# Fitting a minibinder to the helical face of a BON domain

The surface covered by this minibinder lay mostly on two helices of a BON domain-containing protein from unclassified Acidobacteriota. It combined many arginines with a nonpolar patch of isoleucine, leucine and alanine.

Target sequence: MNRDVLEQDDEVLEDEKLQHRITERLEEDPAFHVGKSSRGRLTVEVEDGEVTLRGSVRTARERRRADILARALGAATVHNRLRVEDEKP

Starting sequence of the 94-residue binder: SRRYYEEMDQEAADALFSAILKFYLKYDAELDENGKLDIDAAVDEVYNLFLKNPENEIYREVLDEKELKAIATRLLRRFKKGRFIYMEEERRRQ

In silico complex, binder last:
Amino acid sequence: MNRDVLEQDDEVLEDEKLQHRITERLEEDPAFHVGKSSRGRLTVEVEDGEVTLRGSVRTARERRRADILARALGAATVHNRLRVEDEKP
Amino acid sequence: SRRYYEEMDQEAADALFSAILKFYLKYDAELDENGKLDIDAAVDEVYNLFLKNPENEIYREVLDEKELKAIATRLLRRFKKGRFIYMEEERRRQ
Repeated sequence: MNRDVLEQDDEVLEDEKLQHRITERLEEDPAFHVGKSSRGRLTVEVEDGEVTLRGSVRTARERRRADILARALGAATVHNRLRVEDEKP
Repeated sequence: SRRYYEEMDQEAADALFSAILKFYLKYDAELDENGKLDIDAAVDEVYNLFLKNPENEIYREVLDEKELKAIATRLLRRFKKGRFIYMEEERRRQ
């Protein structure tokens, strides 16, 4: 049995499921909903189990929390492109 | 029959994950990146949070405490590993 082929098919199917799960969990966490347009501040892209996080968050704590959450939900790699708004120069 | 067990395990894992998020919100960022998270103690606290939600009683009818704590342990190890990787990557970016 070719396990690698089956895992690749599962990963593609799981990419859409993974993106949904990460997005849903981030939308539920009040730390990521600031003001009326917080949804536009953070996007999740998943390809081949690799997660890319884009947008802005208020604190380094929120940037860390989003990254760890994605990994805990199964991301093989996280490309964290979030910017922190409250971080001092 | 195998599908039935997988669905119950996944639902229990999702419920334990929610308890872990509540745990993490309580101790967020203050957990020592030097590996001070005691997994055994964290599992006990997560399990207690899981028990406080009456919607989770159905999972206890299918999985015993040992099985549920095993799932919680696996999930908490993922959080700990992810935190370590994140901190290492952040250090290299500095």

All structures and binding outcomes described here were computed, and none was measured in an experiment.

Binder helix 1 ran past target Arg25, Leu73, Ala72 and Arg65, while helix 4 faced target Arg63, Arg64, Asp67, Ile68, Arg71 and Ala72. Each design was made from, and compared with, the baseline, meaning the best design up to that point. Replacements were always in the binder, and residues below belong to the binder unless marked as the target's.

## Facing target Arg61 to Asp67

The first design combined L25D and D28E in helix 1. Leu25 had rested against target Arg65, and Asp28 had only grazed target Arg61 and Arg64. Together, the replacements were predicted to improve binding greatly. Asp25 formed a salt bridge with target Arg61, Glu28 bridged to both target Arg61 and Arg64, and Phe17 gained contact with target Leu69. An added negative charge and a longer acidic side chain probably suited this basic surface, although their contributions could not be separated. Both were carried forward.

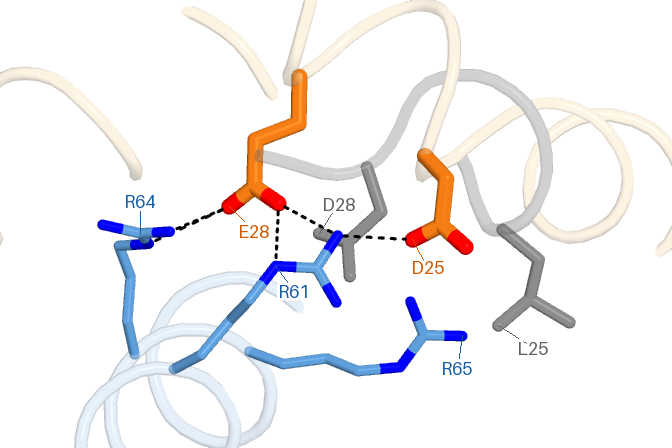
L25D and D28E near target Arg61, Arg64 and Arg65, with the old binder laid onto the new pose, old side chains in gray, new ones in orange and target residues in blue. The close-ups each come from a single predicted structure, whose polar contacts are dashed; the text follows the consensus of the predictions, so the two can differ.

In helix 4, Y86E replaced a tyrosine that lay against target Arg63, Arg64 and Asp67. This was predicted to impair binding severely, and the binder could no longer be placed reliably. Glutamate might seem a natural partner for the arginines, but it lacks a broad ring for packing and may have been repelled by target Asp67.

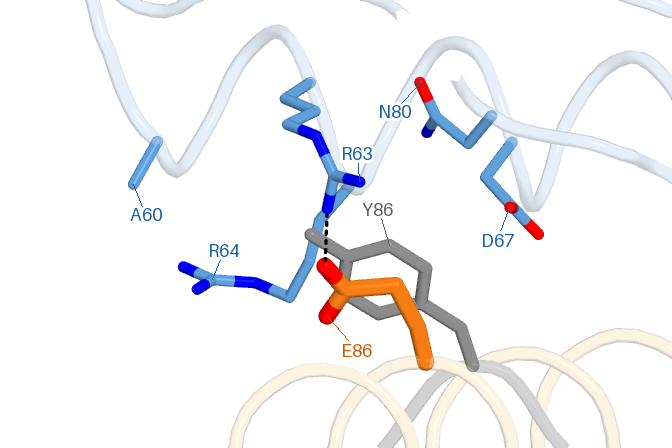
Y86E beside target Arg63, Arg64 and Asp67.

## Along binder helices 1 and 4

D14A shortened an aspartate whose backbone made a hydrogen bond to target Arg25. A large loss of binding was predicted. Ala14 only brushed that arginine, the binder shifted, and Tyr24 lost contact with target Arg65. New salt bridges from Asp25 to target Arg65 and from Asp32 to target Arg64 did not compensate. Since alanine retains the backbone, the acidic side chain may have helped to position this part of the helix.

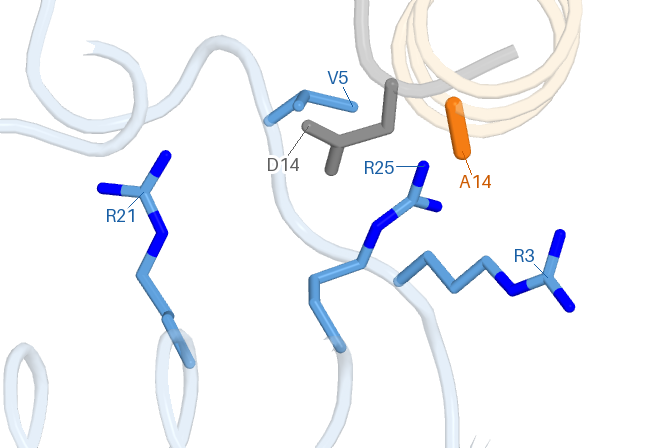
D14A with nearby target residues, including Arg21 and Arg25.

The next design paired E28D with G82W. Glu28 had bridged to target Arg61 and Arg64, while Gly82 had scarcely reached target Ile68 and Arg71. The pair was predicted to impair binding. Asp28 kept the bridges and Trp82 settled against target Arg71 and Ala72, but Ile85 lost contact with target Arg71, as did Phe17 with target Leu69. The bulky tryptophan may have displaced useful packing, though the shorter acid could also have contributed.

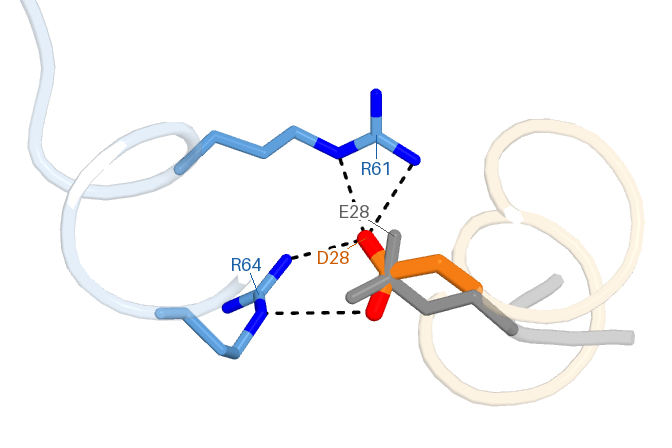
E28D facing target Arg61 and Arg64.

F17D and R78W altered both helices at once. Phe17 had nestled among target Arg25, Leu69, Ala72 and Leu73, and Arg78 had leaned on target Ala72. Predicted binding fell sharply, and no dependable arrangement of the complex emerged. Pressing a carboxylate onto nonpolar side chains costs it favorable interactions with water, which made Asp17 a plausible cause, but its effect was not isolated from that of Trp78.

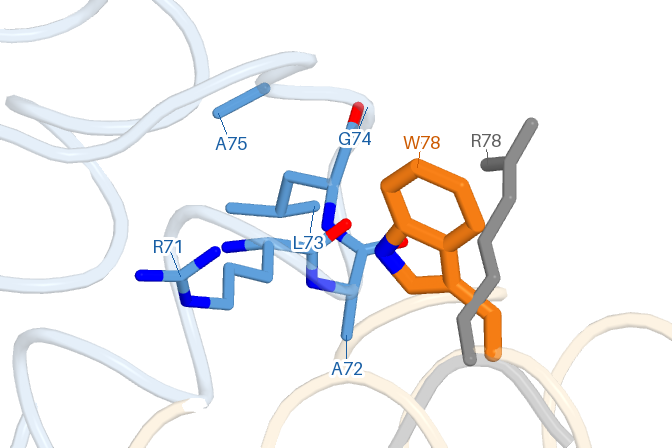
R78W near target Arg71, Ala72 and Leu73, with the variant laid onto the earlier design's pose.

E90Q exchanged a glutamate, salt-bridged to target Arg63, for its neutral amide. This small chemical change was predicted to impair binding greatly, and it left the binder's position uncertain. Glutamine has nearly the same shape and can still form hydrogen bonds, so the negative charge itself probably mattered.

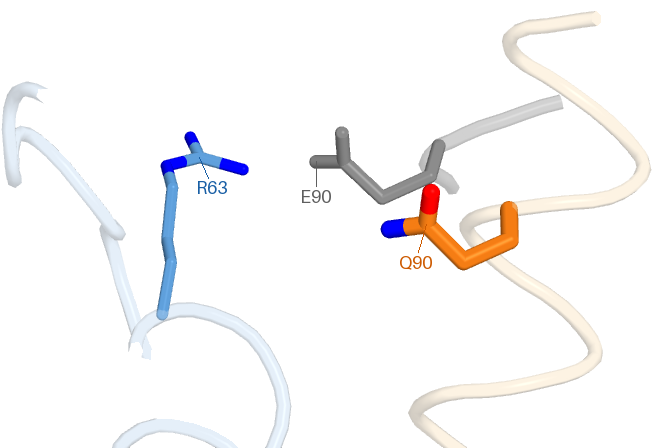
E90Q opposite target Arg63.

With L21E, an acid took the place of a leucine in light contact with target Arg25, Arg65 and Leu69. Binding was predicted to be much weaker, and the model gave no trustworthy pose. Despite the neighboring arginines, this position may have needed a nonpolar side chain to sit beside target Leu69.

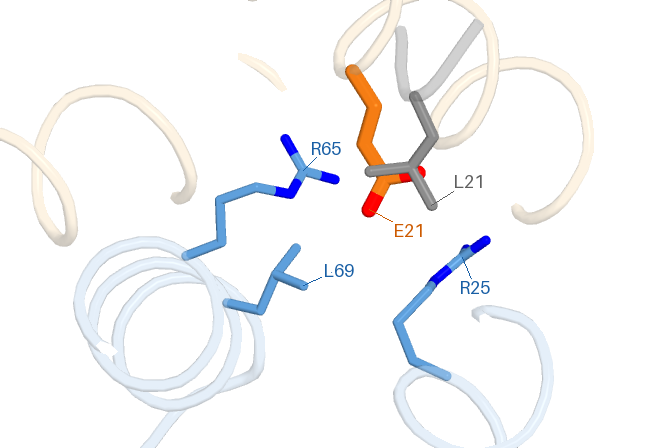
L21E among target Arg25, Arg65 and Leu69.

D14L returned to the aspartate whose backbone bonded to target Arg25, this time with a larger nonpolar residue. The replacement was predicted to impair binding strongly. Leu14 lay against that arginine, but the binder moved, separating Phe17 from target Arg25 and Tyr24 from target Arg65. Neither alanine nor leucine could stand in for aspartate, which suggested that its charge or polarity counted for more than its size.

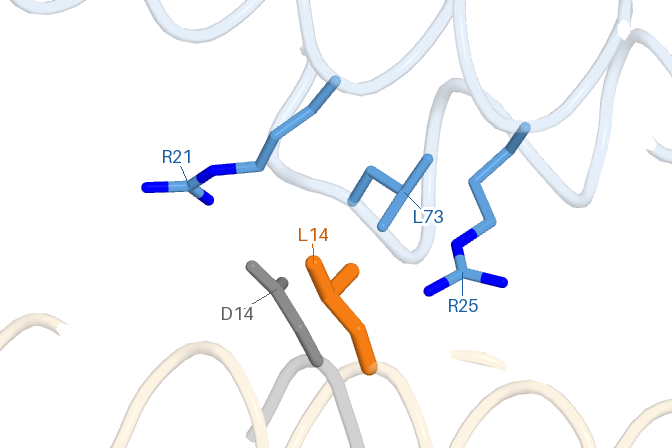
D14L beside target Arg21, Arg25 and Leu73.

## Around target Arg64 and the edges of the interface

R83Y replaced a helix 4 arginine that rested on target Ile68. It was predicted to improve binding. Tyr83 kept that contact and also lay against target Arg64, while Tyr24 reached target Leu69 and Asp32 formed a salt bridge with target Arg64. The tyrosine probably preserved packing while removing a positive charge from an already positive neighborhood. This design became the baseline.

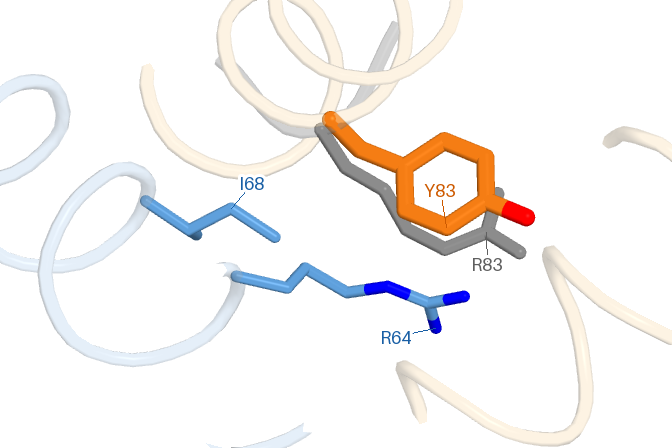
R83Y next to target Arg64 and Ile68.

D9R reversed the charge of a helix 1 residue that had no lasting contact with the target. Predicted binding was essentially unchanged. Arg9 found no steady partner either, presumably because it lay too far from the interface, and the replacement was not kept.

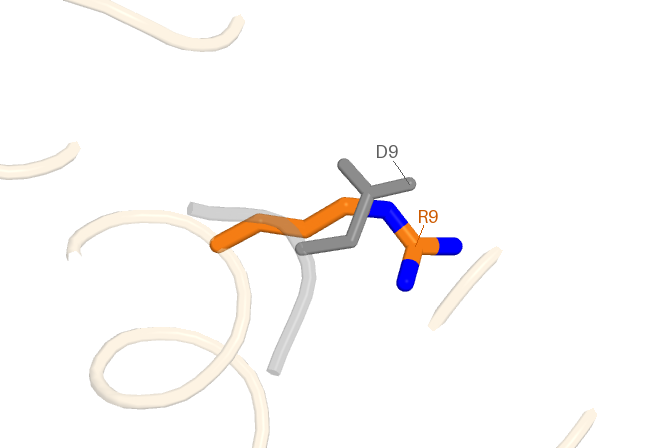
D9R, with no target residue close enough to be drawn.

Another design joined Q10E with K26R. Gln10 had touched target Arg21, whereas Lys26 had made no consistent contact. The combination was predicted to leave binding about the same. Glu10 formed a salt bridge with target Lys17 and Asp14 gained one with target Arg25, while Arg26 remained unpaired. Salt bridges near an interface's edge compete with water, which may explain their lack of benefit here. The baseline stayed as it was.

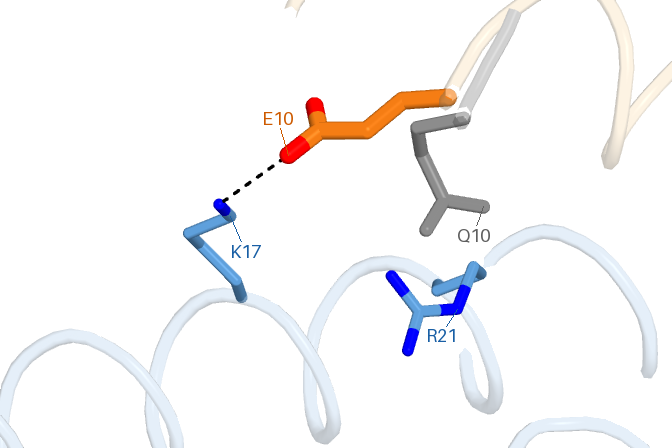
Q10E near target Lys17 and Arg21.

D32Y and R93D were tested together. Asp32 had been salt-bridged to target Arg64, and Arg93 had sat close to the like charge of target Arg63. This design was predicted to impair binding substantially. Tyr32 lay against target Arg64, and Asp93 had no stable partner. Tyr24 also lost its packing against target Arg65 and Leu69. Giving up the salt bridge may have outweighed any relief from repulsion, although this design alone could not apportion the loss.

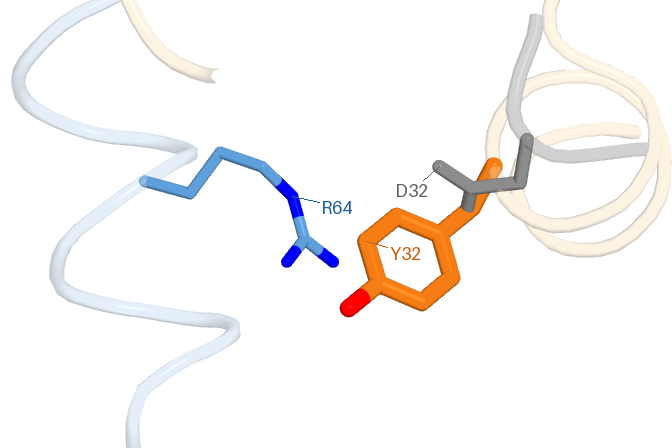
D32Y beside target Arg64.

## The nonpolar patch and its charged border

F79H changed a phenylalanine that sat against target Ile68. The prediction was a steep drop in binding. His79 still touched that isoleucine, though Tyr86 no longer packed against target Arg63. The contacts explained little of so large an effect, but the smaller, more polar histidine ring may have been a poor cover for a hydrophobic surface.

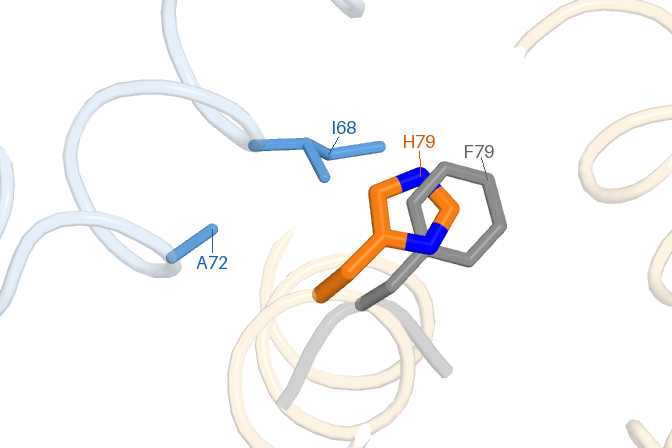
F79H near target Ile68 and Ala72.

F17Y and Y24W enlarged two aromatic residues in helix 1. Phe17 had contacted target Arg25, Leu69, Ala72 and Leu73, and Tyr24 had lain on target Arg65 and Leu69. Little change in binding was predicted. Tyr17 retained most of its packing and made a hydrogen bond to the backbone of target Leu69. Trp24 moved onto target Ile68, Phe79 switched from there to target Ala72, and Asp25 lost its bridge to target Arg61. Gains and losses may have balanced, and neither replacement was carried forward.

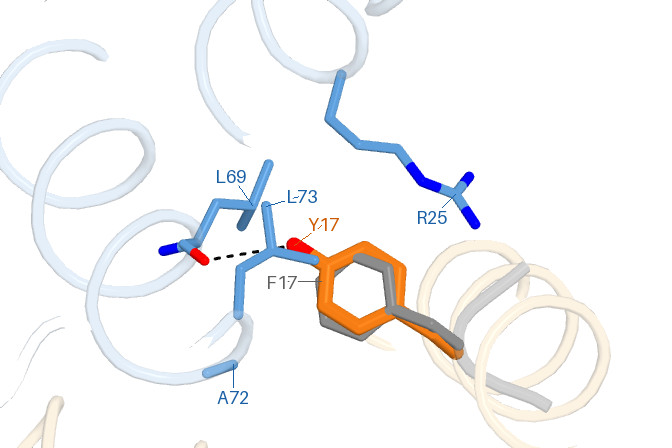
F17Y among target Arg25, Leu69, Ala72 and Leu73.

Y86K put a positive charge where tyrosine had covered target Arg63, Arg64 and Asp67. Lysine was predicted to impair binding severely, and the complex could not be modelled with confidence. The arginines may have repelled it, but glutamate had also fared badly here. Loss of the tyrosine's packing was the simpler explanation for both results.

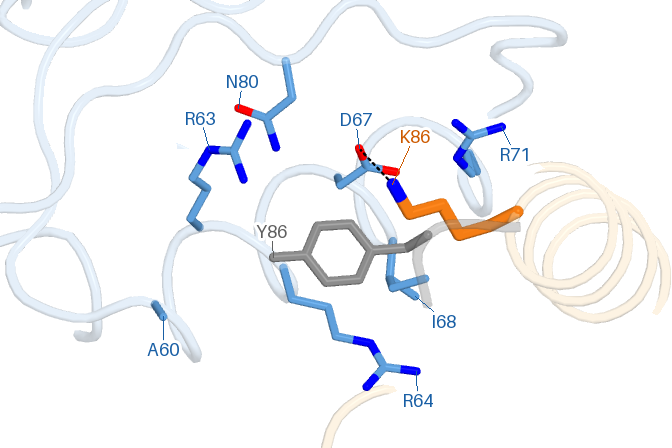
Y86K with surrounding target residues, including Arg63, Arg64 and Asp67.

F17I placed a branched aliphatic side chain where the phenyl ring had spanned target Arg25, Leu69, Ala72 and Leu73. Predicted binding was greatly impaired. Ile17 reached only target Leu73, and Tyr24 came away from target Arg65 and Leu69. Hydrophobicity alone appeared insufficient: of the designs varying position 17, only the one that retained an aromatic ring had held its ground.

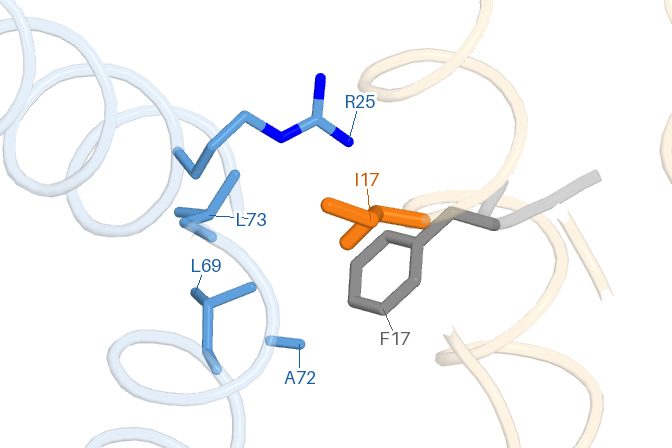
F17I facing target Arg25, Leu69, Ala72 and Leu73.

D32W replaced, on its own, the aspartate paired with target Arg64. It was predicted to impair binding by a wide margin. Trp32 rested against the arginine, but the salt bridge was gone, as was the one between Asp25 and target Arg61. Tyr24 and Tyr86 also lost some packing. Taken with the design containing D32Y, this suggested that an aromatic ring could not substitute for the negative charge at position 32.

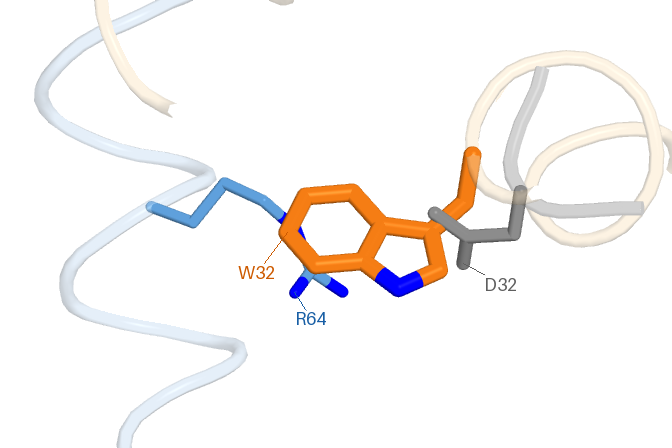
D32W opposite target Arg64.

I20F enlarged a helix 1 isoleucine that had no persistent contact with the target. The replacement was predicted to improve binding. Phe20 only skimmed target Leu69, while Leu75 in helix 4 gained contact with target Ala72. The ring's own contact hardly explained the gain, so it may have acted indirectly, by adjusting how the binder's helices packed. I20F was kept.

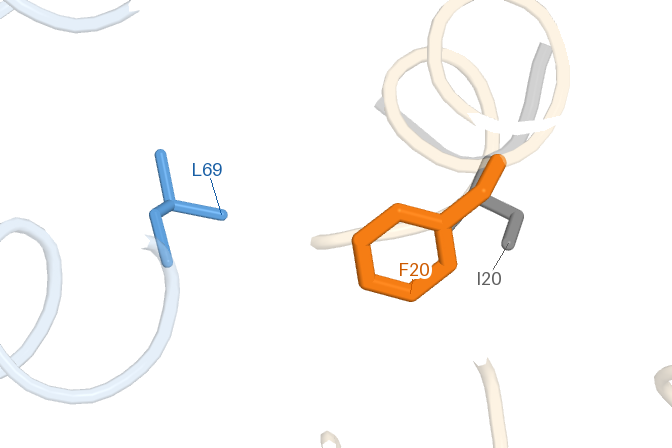
I20F near target Leu69.

## The interface as a whole

The best design overall carried I20F, L25D, D28E and R83Y. It was predicted to bind far better than the starting design, and its interface was modelled with confidence.

Final binder sequence: SRRYYEEMDQEAADALFSAFLKFYDKYEAELDENGKLDIDAAVDEVYNLFLKNPENEIYREVLDEKELKAIATRLLRRFKKGYFIYMEEERRRQ

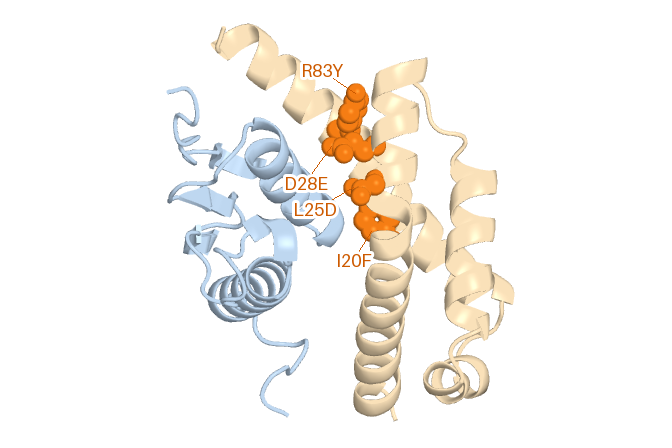
The whole final complex, with the target in pale blue, the binder in pale orange and the side chains that differ from the start as orange spheres.

Over target Ile68, Leu69, Ala72 and Leu73, the predictions favored a largely nonpolar cover: an aromatic ring at binder position 17, leucine at 21, phenylalanine at 20 and 79, and tyrosine in preference to arginine at 83. Tyr24 and Leu75 added to this packing in the final model. Beside the patch, tyrosine at 86 was strongly favored over either charge against target Arg63, Arg64 and Asp67.

For the surrounding arginines, the predictions favored acids at particular sites: Asp14 near target Arg25, Asp32 against target Arg64, and Glu90 against target Arg63. Asp25 and Glu28 were favored as a pair, although only Glu28 retained its salt bridges, to target Arg61 and Arg64, in the final model.

The changes to avoid, according to the predictions, were neutralizing positions 14, 32 or 90, placing an acid at 21 or either charge at 86, removing the ring at 17, and making the ring at 79 more polar. Even on so basic a target, they favored keeping the central packing intact and arranging negative charges around it.